The binder covered a largely helical surface of RpfG, a cyclic di-GMP phosphodiesterase response regulator from Bacillota, where leucines, isoleucines and phenylalanines lay among charged side chains. It was a 74-residue minibinder with three helices, the first and second of which faced the target. All structures and outcomes here were computed rather than measured, so any effect on binding is a prediction.

Target sequence (possibly a single domain): MKKHVEIGYRIAYASGEFAHLADIILYHHEWWNGQGYPQGLKEDEIPLLSRIISILDAFDVMTHQQPYKPAKTINEALHELCLKAGTQFDPTLVPIFIKMMTNKSLSFGNLWCKRD

Starting binder: SIIALFRILLMAVQLVNARLREFPGSHRERDLRALRRFKRMTRRAKPPAARAYRRAGRPRDADASEREVDRLTQ

Backbone model:
């Protein structure tokens, strides 16, 4: 069994609009370079929200404590996203996400850091 | 938790808005439809998230989150 709850499942649960999210959930494991699954979609063939959820899911997994794997710091996780921009992740989204997470005037970056 | 999921939703809305503003792309209409659906989902999550903040003793965060949802989803 997985040690974390995938962000796509959590979004579908919260909204109750599972049918409207089916493509987003289906394709959020696609990679920007076409090496992901289930279809091997590449670049803008991947729905924009799927590319975004891919980043958020990876970040959540990296920064969340797992029973058999220690959580990364915020900076370590952001560095990993940078390393995989252009392969796993959309290279236009990763810089935007990093800016949002490191901009001290944005309240939502702080909210992400406050884990419940 | 509902608070953690709500934060993810708000970050996603902001990221989509920023991305579409900077790079409209060749799938503009598809992406705008998906954004509208995502905004509706975020708005539906506003009441339970605000209640969760208040139960956690964080009423200023509840108020702030309600304002930010209204701003991002208008």
């Amino acid at each position: 069994m997985k040690k974390h709850v995938e962000i796509g499942y959590r979004i579908a649960y919260a909204s109750g609009e599972f049918a409207h999210l089916a493509d987003i959930i289906l394709y959020h494991h696609e990679w920007w370079n076409g090496q992901g699954y289930p279809q091997g979609l590449k670049e803008d063939e991947i729905p924009l929200l799927s590319r975004i959820i891919s980043i958020l899911d990876a970040f959540d997994v990296m920064t969340h404590q797992q029973p058999y794997k220690p959580a990364k710091t915020i900076n370590e996780a952001l560095h990993e996203l940078c390393l995989k921009a252009g392969t796993q992740f959309d290279p236009t989204l990763v810089p935007i996400f990093i800016k949002m997470m490191t901009n001290k005037s944005l309240s939502f970056g702080n909210l992400w850091c406050k884990r419940d | 938790s509902i608070i953690a999921l709500f934060r993810i939703l708000l970050m996603a809305v902001q990221l989509v808005n920023a991305r579409l503003r900077e790079f409209p792309g060749s799938h503009r209409e598809r992406d705008l439809r998906a954004l509208r659906r995502f905004k509706r989902m975020t708005r539906r999550a506003k009441p339970p998230a605000a209640r969760a903040y208040r139960r956690a003793g964080r009423p200023r965060d509840a108020d702030a989150s309600e304002r930010e949802v209204d701003r991002l989803t208008q």

## Round 1: position 5

Mutating leucine 5 to alanine left the ranking about the same. In the binder's first helix, Leu5 had rested against the target's Arg10 and Ile11, while alanine reached only Arg10. The lost contact apparently mattered little, and the starting design remained the running best.

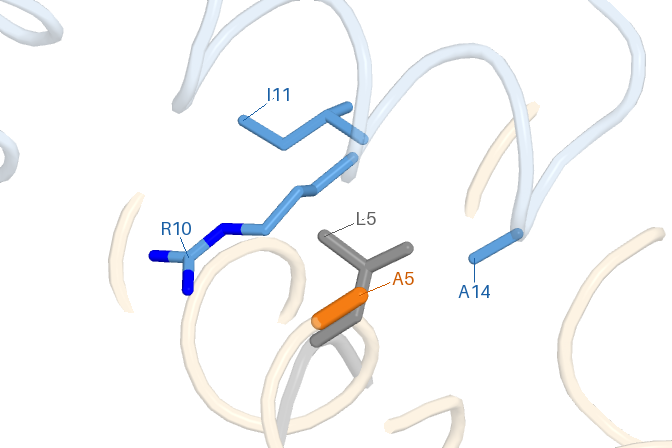
Leucine 5 to alanine near the target's Arg10 and Ile11, with the old side chain gray, the new one orange and target residues blue. Throughout, dashed lines are the polar contacts of just the one model drawn; the text counts only contacts that most of the models share.

## Round 2: positions 18 and 19

With alanine 18 to glutamate and arginine 19 to leucine, the design ranked higher and became the running best. Arg19, in the first helix, had touched the target's Leu48 and Leu93 and hydrogen-bonded to Thr92, but its positive charge lay near the target's Arg51. Leucine kept the greasy contacts, added Ile96 and removed the like-charge pairing. Glu18 only grazed Ile96, which alanine had rested on. Leucine plausibly suited this hydrophobic patch better, but the pose shifted and the mutations came together, so neither could take sole credit.

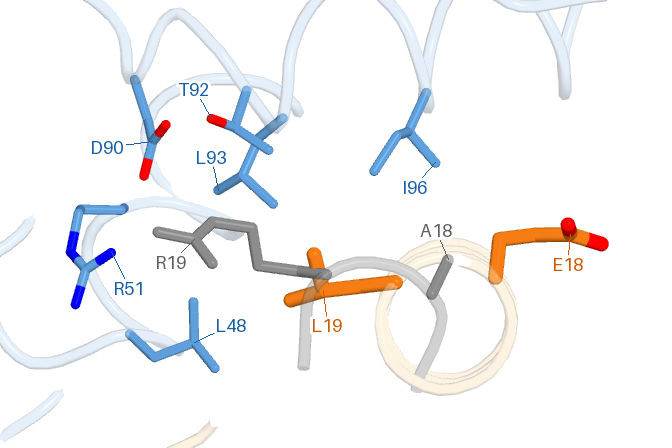
Alanine 18 to glutamate and arginine 19 to leucine, with the target's Leu48, Arg51, Thr92, Leu93 and Ile96.

## Round 3: position 15

Leucine 15 to histidine ranked far lower. From the first helix, Leu15 had nestled among the target's Ile52, Ile96 and Phe97, and with histidine the complex could not be modeled reliably. A polar ring probably could not satisfy its hydrogen-bonding groups in such oily surroundings.

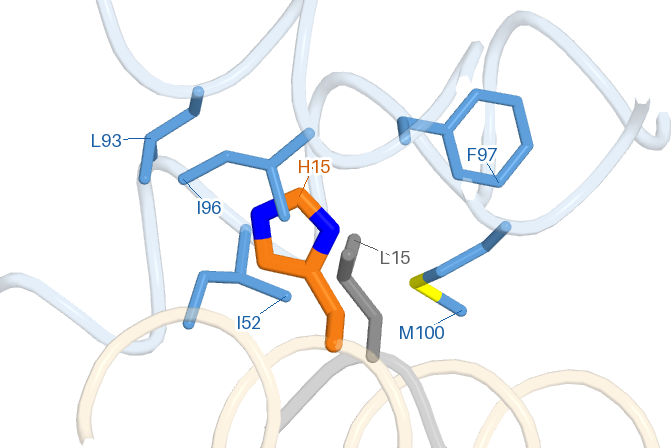
Leucine 15 to histidine among the target's Ile52, Ile96 and Phe97.

## Round 4: position 1

Changing serine 1 to isoleucine lowered the ranking. Neither residue held a lasting contact with the target from the binder's N-terminus, so the contacts offered no explanation.

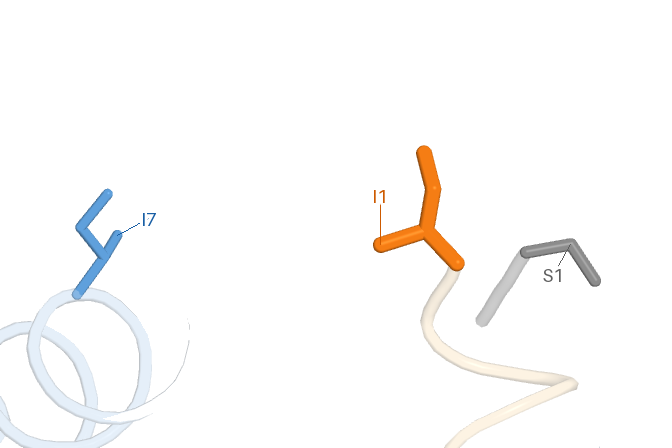
Serine 1 to isoleucine, with the target's Ile7.

## Round 5: position 8

Isoleucine 8 to valine ranked about level with the running best and was not kept. Ile8, in the first helix, had lain against the target's Leu56 and Asp60. The shorter valine retained only Asp60, a trim the interface seemed to tolerate.

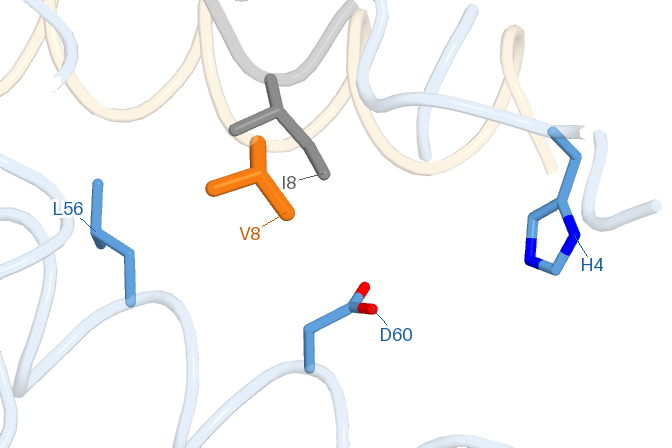
Isoleucine 8 to valine beside the target's Leu56 and Asp60.

## Round 6: position 73

The ranking hardly moved with threonine 73 to valine, and threonine stayed. This position, at the end of the binder's third helix, had no stable contact with the target in either form.

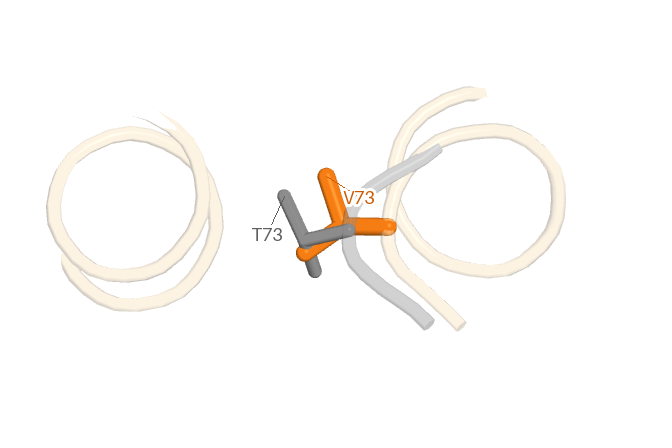
Threonine 73 to valine, with no target residue near enough to draw.

## Round 7: positions 14 and 19

Glutamine 14 to proline, combined with leucine 19 to methionine, ranked far lower. Proline still touched the target's Met100, and methionine added Ile52 to leucine's contacts with Leu48, Leu93 and Ile96. However, the pose moved and the binder's Arg37 left the target's His20. Proline lacks the backbone hydrogen that a helix needs and may have distorted the first helix, though its effect was not separated from methionine's.

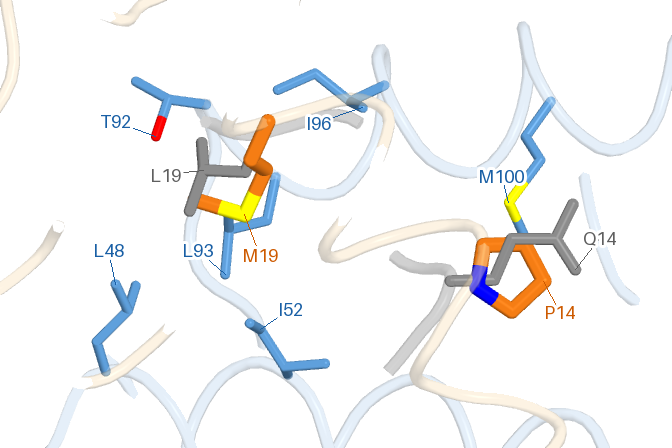
Glutamine 14 to proline and leucine 19 to methionine, with the target's Leu48, Ile52, Leu93, Ile96 and Met100.

## Round 8: position 44

Arginine 44 to threonine made no real difference to the ranking. In the running best, this second-helix arginine had no persistent target contact, although it had paired with Glu17 in the starting design. Threonine touched the target's Ser15 without evident benefit and was not adopted.

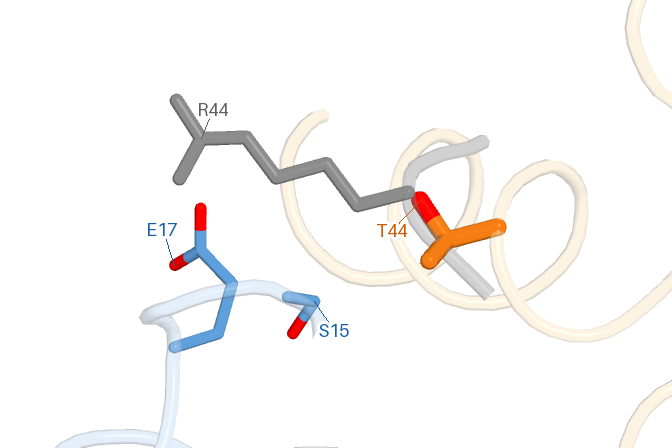
Arginine 44 to threonine near the target's Ser15 and Glu17.

## Round 9: position 4

Alanine 4 to arginine ranked higher, giving a new running best. Alanine had made no regular contact from its place near the start of the first helix. Arginine reached the target's Asp57 and Asp60 and formed salt bridges with them. A long, positive side chain likely suited this acidic patch in both reach and charge.

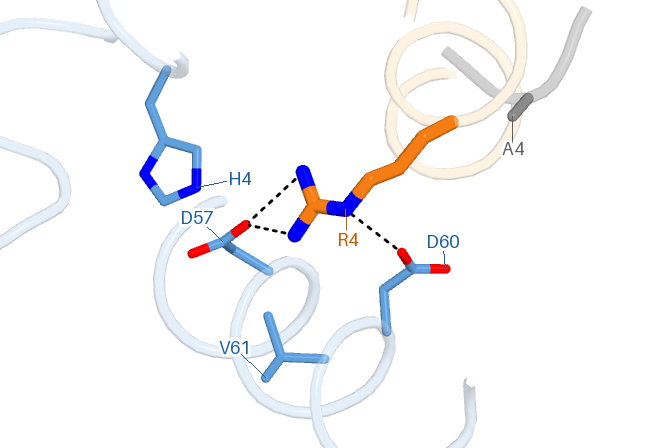
Alanine 4 to arginine opposite the target's Asp57 and Asp60.

## Round 10: position 37

The design ranked higher with arginine 37 to phenylalanine, which was carried into the running best. Arg37, in the second helix, had leaned only on the target's His20. Phenylalanine kept that contact and extended to Leu21 and Leu49, suggesting that a broad, nonpolar ring filled this site better than a charged chain. Elsewhere, the binder's Met11 gained the target's Phe97, while its Asp31 and Leu35 lost Leu48.

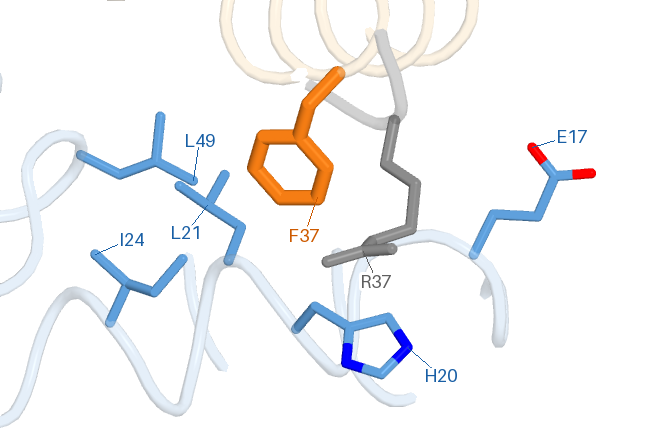
Arginine 37 to phenylalanine with the target's His20, Leu21 and Leu49.

## Round 11: positions 38 and 44

Together, phenylalanine 38 to arginine and arginine 44 to lysine ranked far lower. No dependable complex emerged. Phe38, in the second helix, had sat on the target's Leu49, Ile52 and Ile53, and Arg44 had by then regained its salt bridge to Glu17 and touched Phe18. Putting a charge into the hydrophobic cluster seemed the likelier cause, since lysine preserved the charge at position 44, but neither mutation was tested alone.

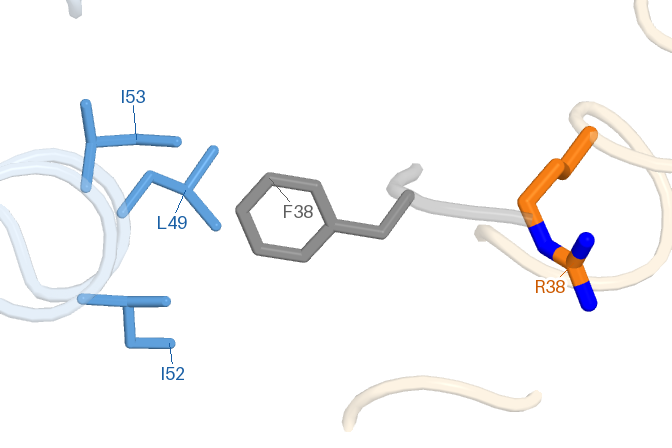
Phenylalanine 38 to arginine, laid onto the running best's pose, with the target's Leu49, Ile52 and Ile53.

## Round 12: position 5

Leucine 5 to lysine fell far lower in the ranking. Neither side chain had a consistent target contact at this stage, yet the pose changed, and the binder's Phe37 and Phe38 lost the target's Leu49 and Ile52, respectively. Local contacts did not account for this. Since alanine had been tolerated earlier, the trouble may have been lysine itself more than the loss of leucine.

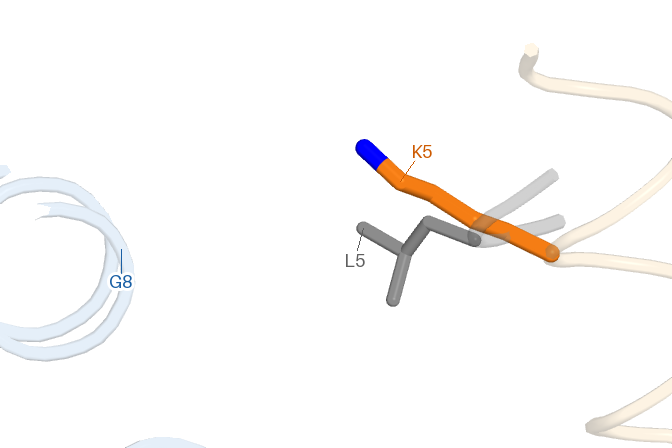
Leucine 5 to lysine, with the target's Gly8.

## Round 13: position 12

Alanine 12 to valine ranked far lower. Ala12, in the first helix, had only brushed the target's Ile52 and Leu56, whereas valine pressed against them. The binder shifted, its Ile8 losing Leu56 and its Glu18 and Glu22 losing Ile96. The branched side chain was probably too bulky to let the helix sit closely, so added contact here came at a cost along the helix.

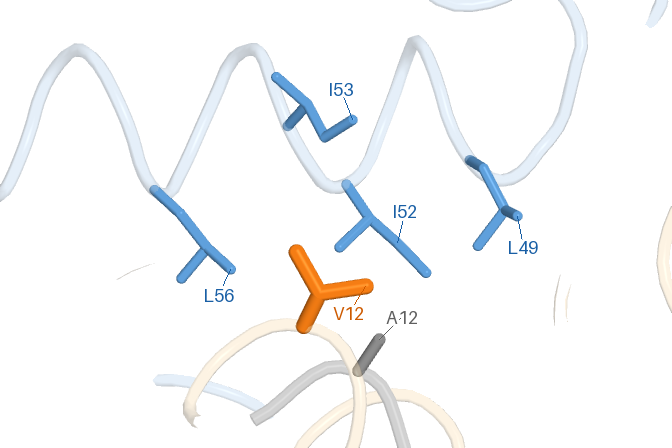
Alanine 12 to valine facing the target's Ile52 and Leu56.

## Round 14: position 19

A far lower ranking followed leucine 19 to tryptophan. Leucine had been touching the target's Leu93 and Ile96, and tryptophan reached Leu48 as well. The pose rearranged, pulling the binder's Met11 off the target's Phe59 and its Phe37 off Leu49. Although hydrophobic, the large ring system apparently did not fit without displacing the binder.

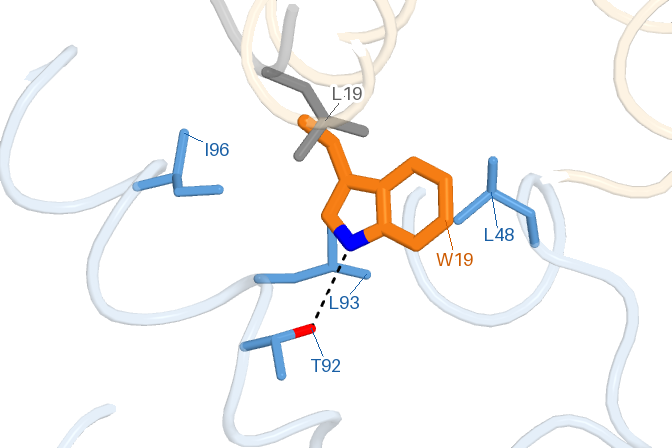
Leucine 19 to tryptophan among the target's Leu48, Leu93 and Ile96.

## Round 15: positions 23 and 37

The pair phenylalanine 23 to tyrosine and phenylalanine 37 to leucine ranked far lower. In the loop after the first helix, tyrosine kept phenylalanine's contacts with the target's Thr92 and Ile96. Leu37 gave up His20, Leu21 and Leu49 and touched only Glu17, and the binder's Phe38 lost Ile52. The contacts pointed toward position 37, although this round alone could not assign the cause.

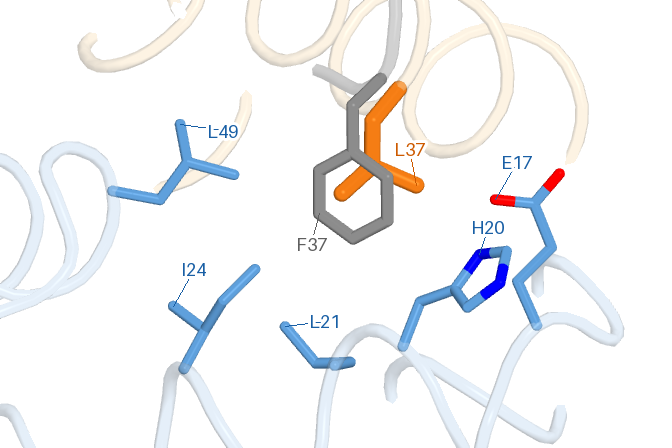
Phenylalanine 37 to leucine near the target's Glu17, His20, Leu21 and Leu49.

## Round 16: position 23

On its own, phenylalanine 23 to tyrosine ranked about even with the running best and was not retained. The ring again lay on the target's Thr92 and Ile96, so the added hydroxyl appeared harmless. This implicated Leu37 in the previous drop and suggested that position 37 needed an aromatic ring's breadth as well as hydrophobicity.

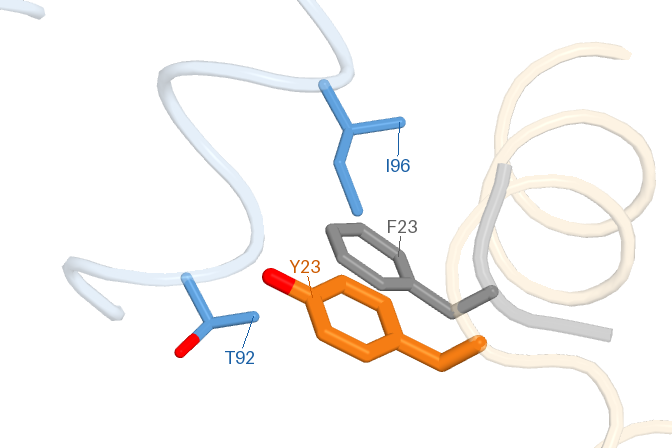
Phenylalanine 23 to tyrosine beside the target's Thr92 and Ile96.

## Round 17: position 4

Arginine 4 to tyrosine sent the design far lower in the ranking. Tyrosine touched the target's Asp60 but could not replace the salt bridges to Asp57 and Asp60. The binder's Arg44 also lost its pairing with the target's Glu17. Arginine's advantage thus seemed to come from charge more than size.

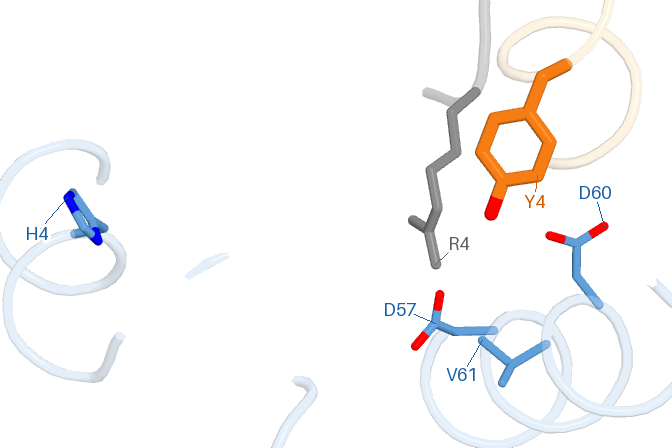
Arginine 4 to tyrosine opposite the target's Asp57 and Asp60.

## Round 18: positions 23 and 38

Phenylalanine 23 to leucine with phenylalanine 38 to histidine ranked far lower. Leu23 scarcely reached the target's Thr92 and Ile96, while His38 held Leu49 but lost Ile52 and Ile53. New contacts from the binder's Arg7 and Leu10 to the target's C-terminal stretch evidently did not compensate. Both mutations thinned the hydrophobic packing, and either could have contributed.

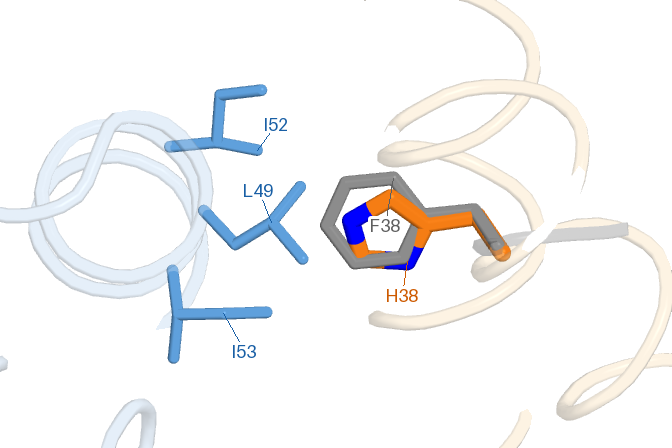
Phenylalanine 38 to histidine with the target's Leu49, Ile52 and Ile53.

## The final design

The overall best was the design from round 10, carrying alanine 4 to arginine, alanine 18 to glutamate, arginine 19 to leucine and arginine 37 to phenylalanine. It ranked far higher than the start, and its interface was predicted with confidence.

Final binder: SIIRLFRILLMAVQLVNELLREFPGSHRERDLRALRFFKRMTRRAKPPAARAYRRAGRPRDADASEREVDRLTQ

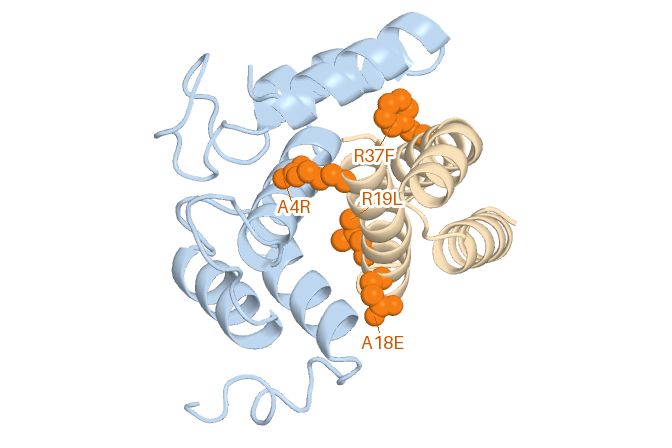
The whole final complex, with the target pale blue, the binder pale orange and side chains that differ from the start as orange spheres.

## What the target wants from a binder

The predictions favored a closely fitted hydrophobic center. On the binder's first helix, Leu15 met the target's Ile52, Ile96 and Phe97, Leu19 covered Leu93 and Ile96, and a small alanine at position 12 left room for Ile52 and Leu56. Met11, never varied, lay against the target's Leu56, Phe59, Phe97 and Met100. On the second helix, phenylalanine was preferred at position 37, against the target's His20, Leu21 and Leu49, and apparently at position 38, against Leu49, Ile52 and Ile53. Either phenylalanine or tyrosine served at position 23.

Around that center, the models favored complementary charge, most clearly the binder's Arg4 facing the target's Asp57 and Asp60. The binder's Arg7, Glu22 and Arg44 also paired with the target's Asp60, Lys99 and Glu17, respectively, though their value was not established.

The predictions argued against histidine at binder position 15, added bulk at 12, tryptophan at 19, leucine at 37 and tyrosine at 4, and, for less clear reasons, isoleucine at 1 and lysine at 5. Proline at 14 and polar or charged residues at 38 also looked best avoided, although they were seen only alongside other mutations.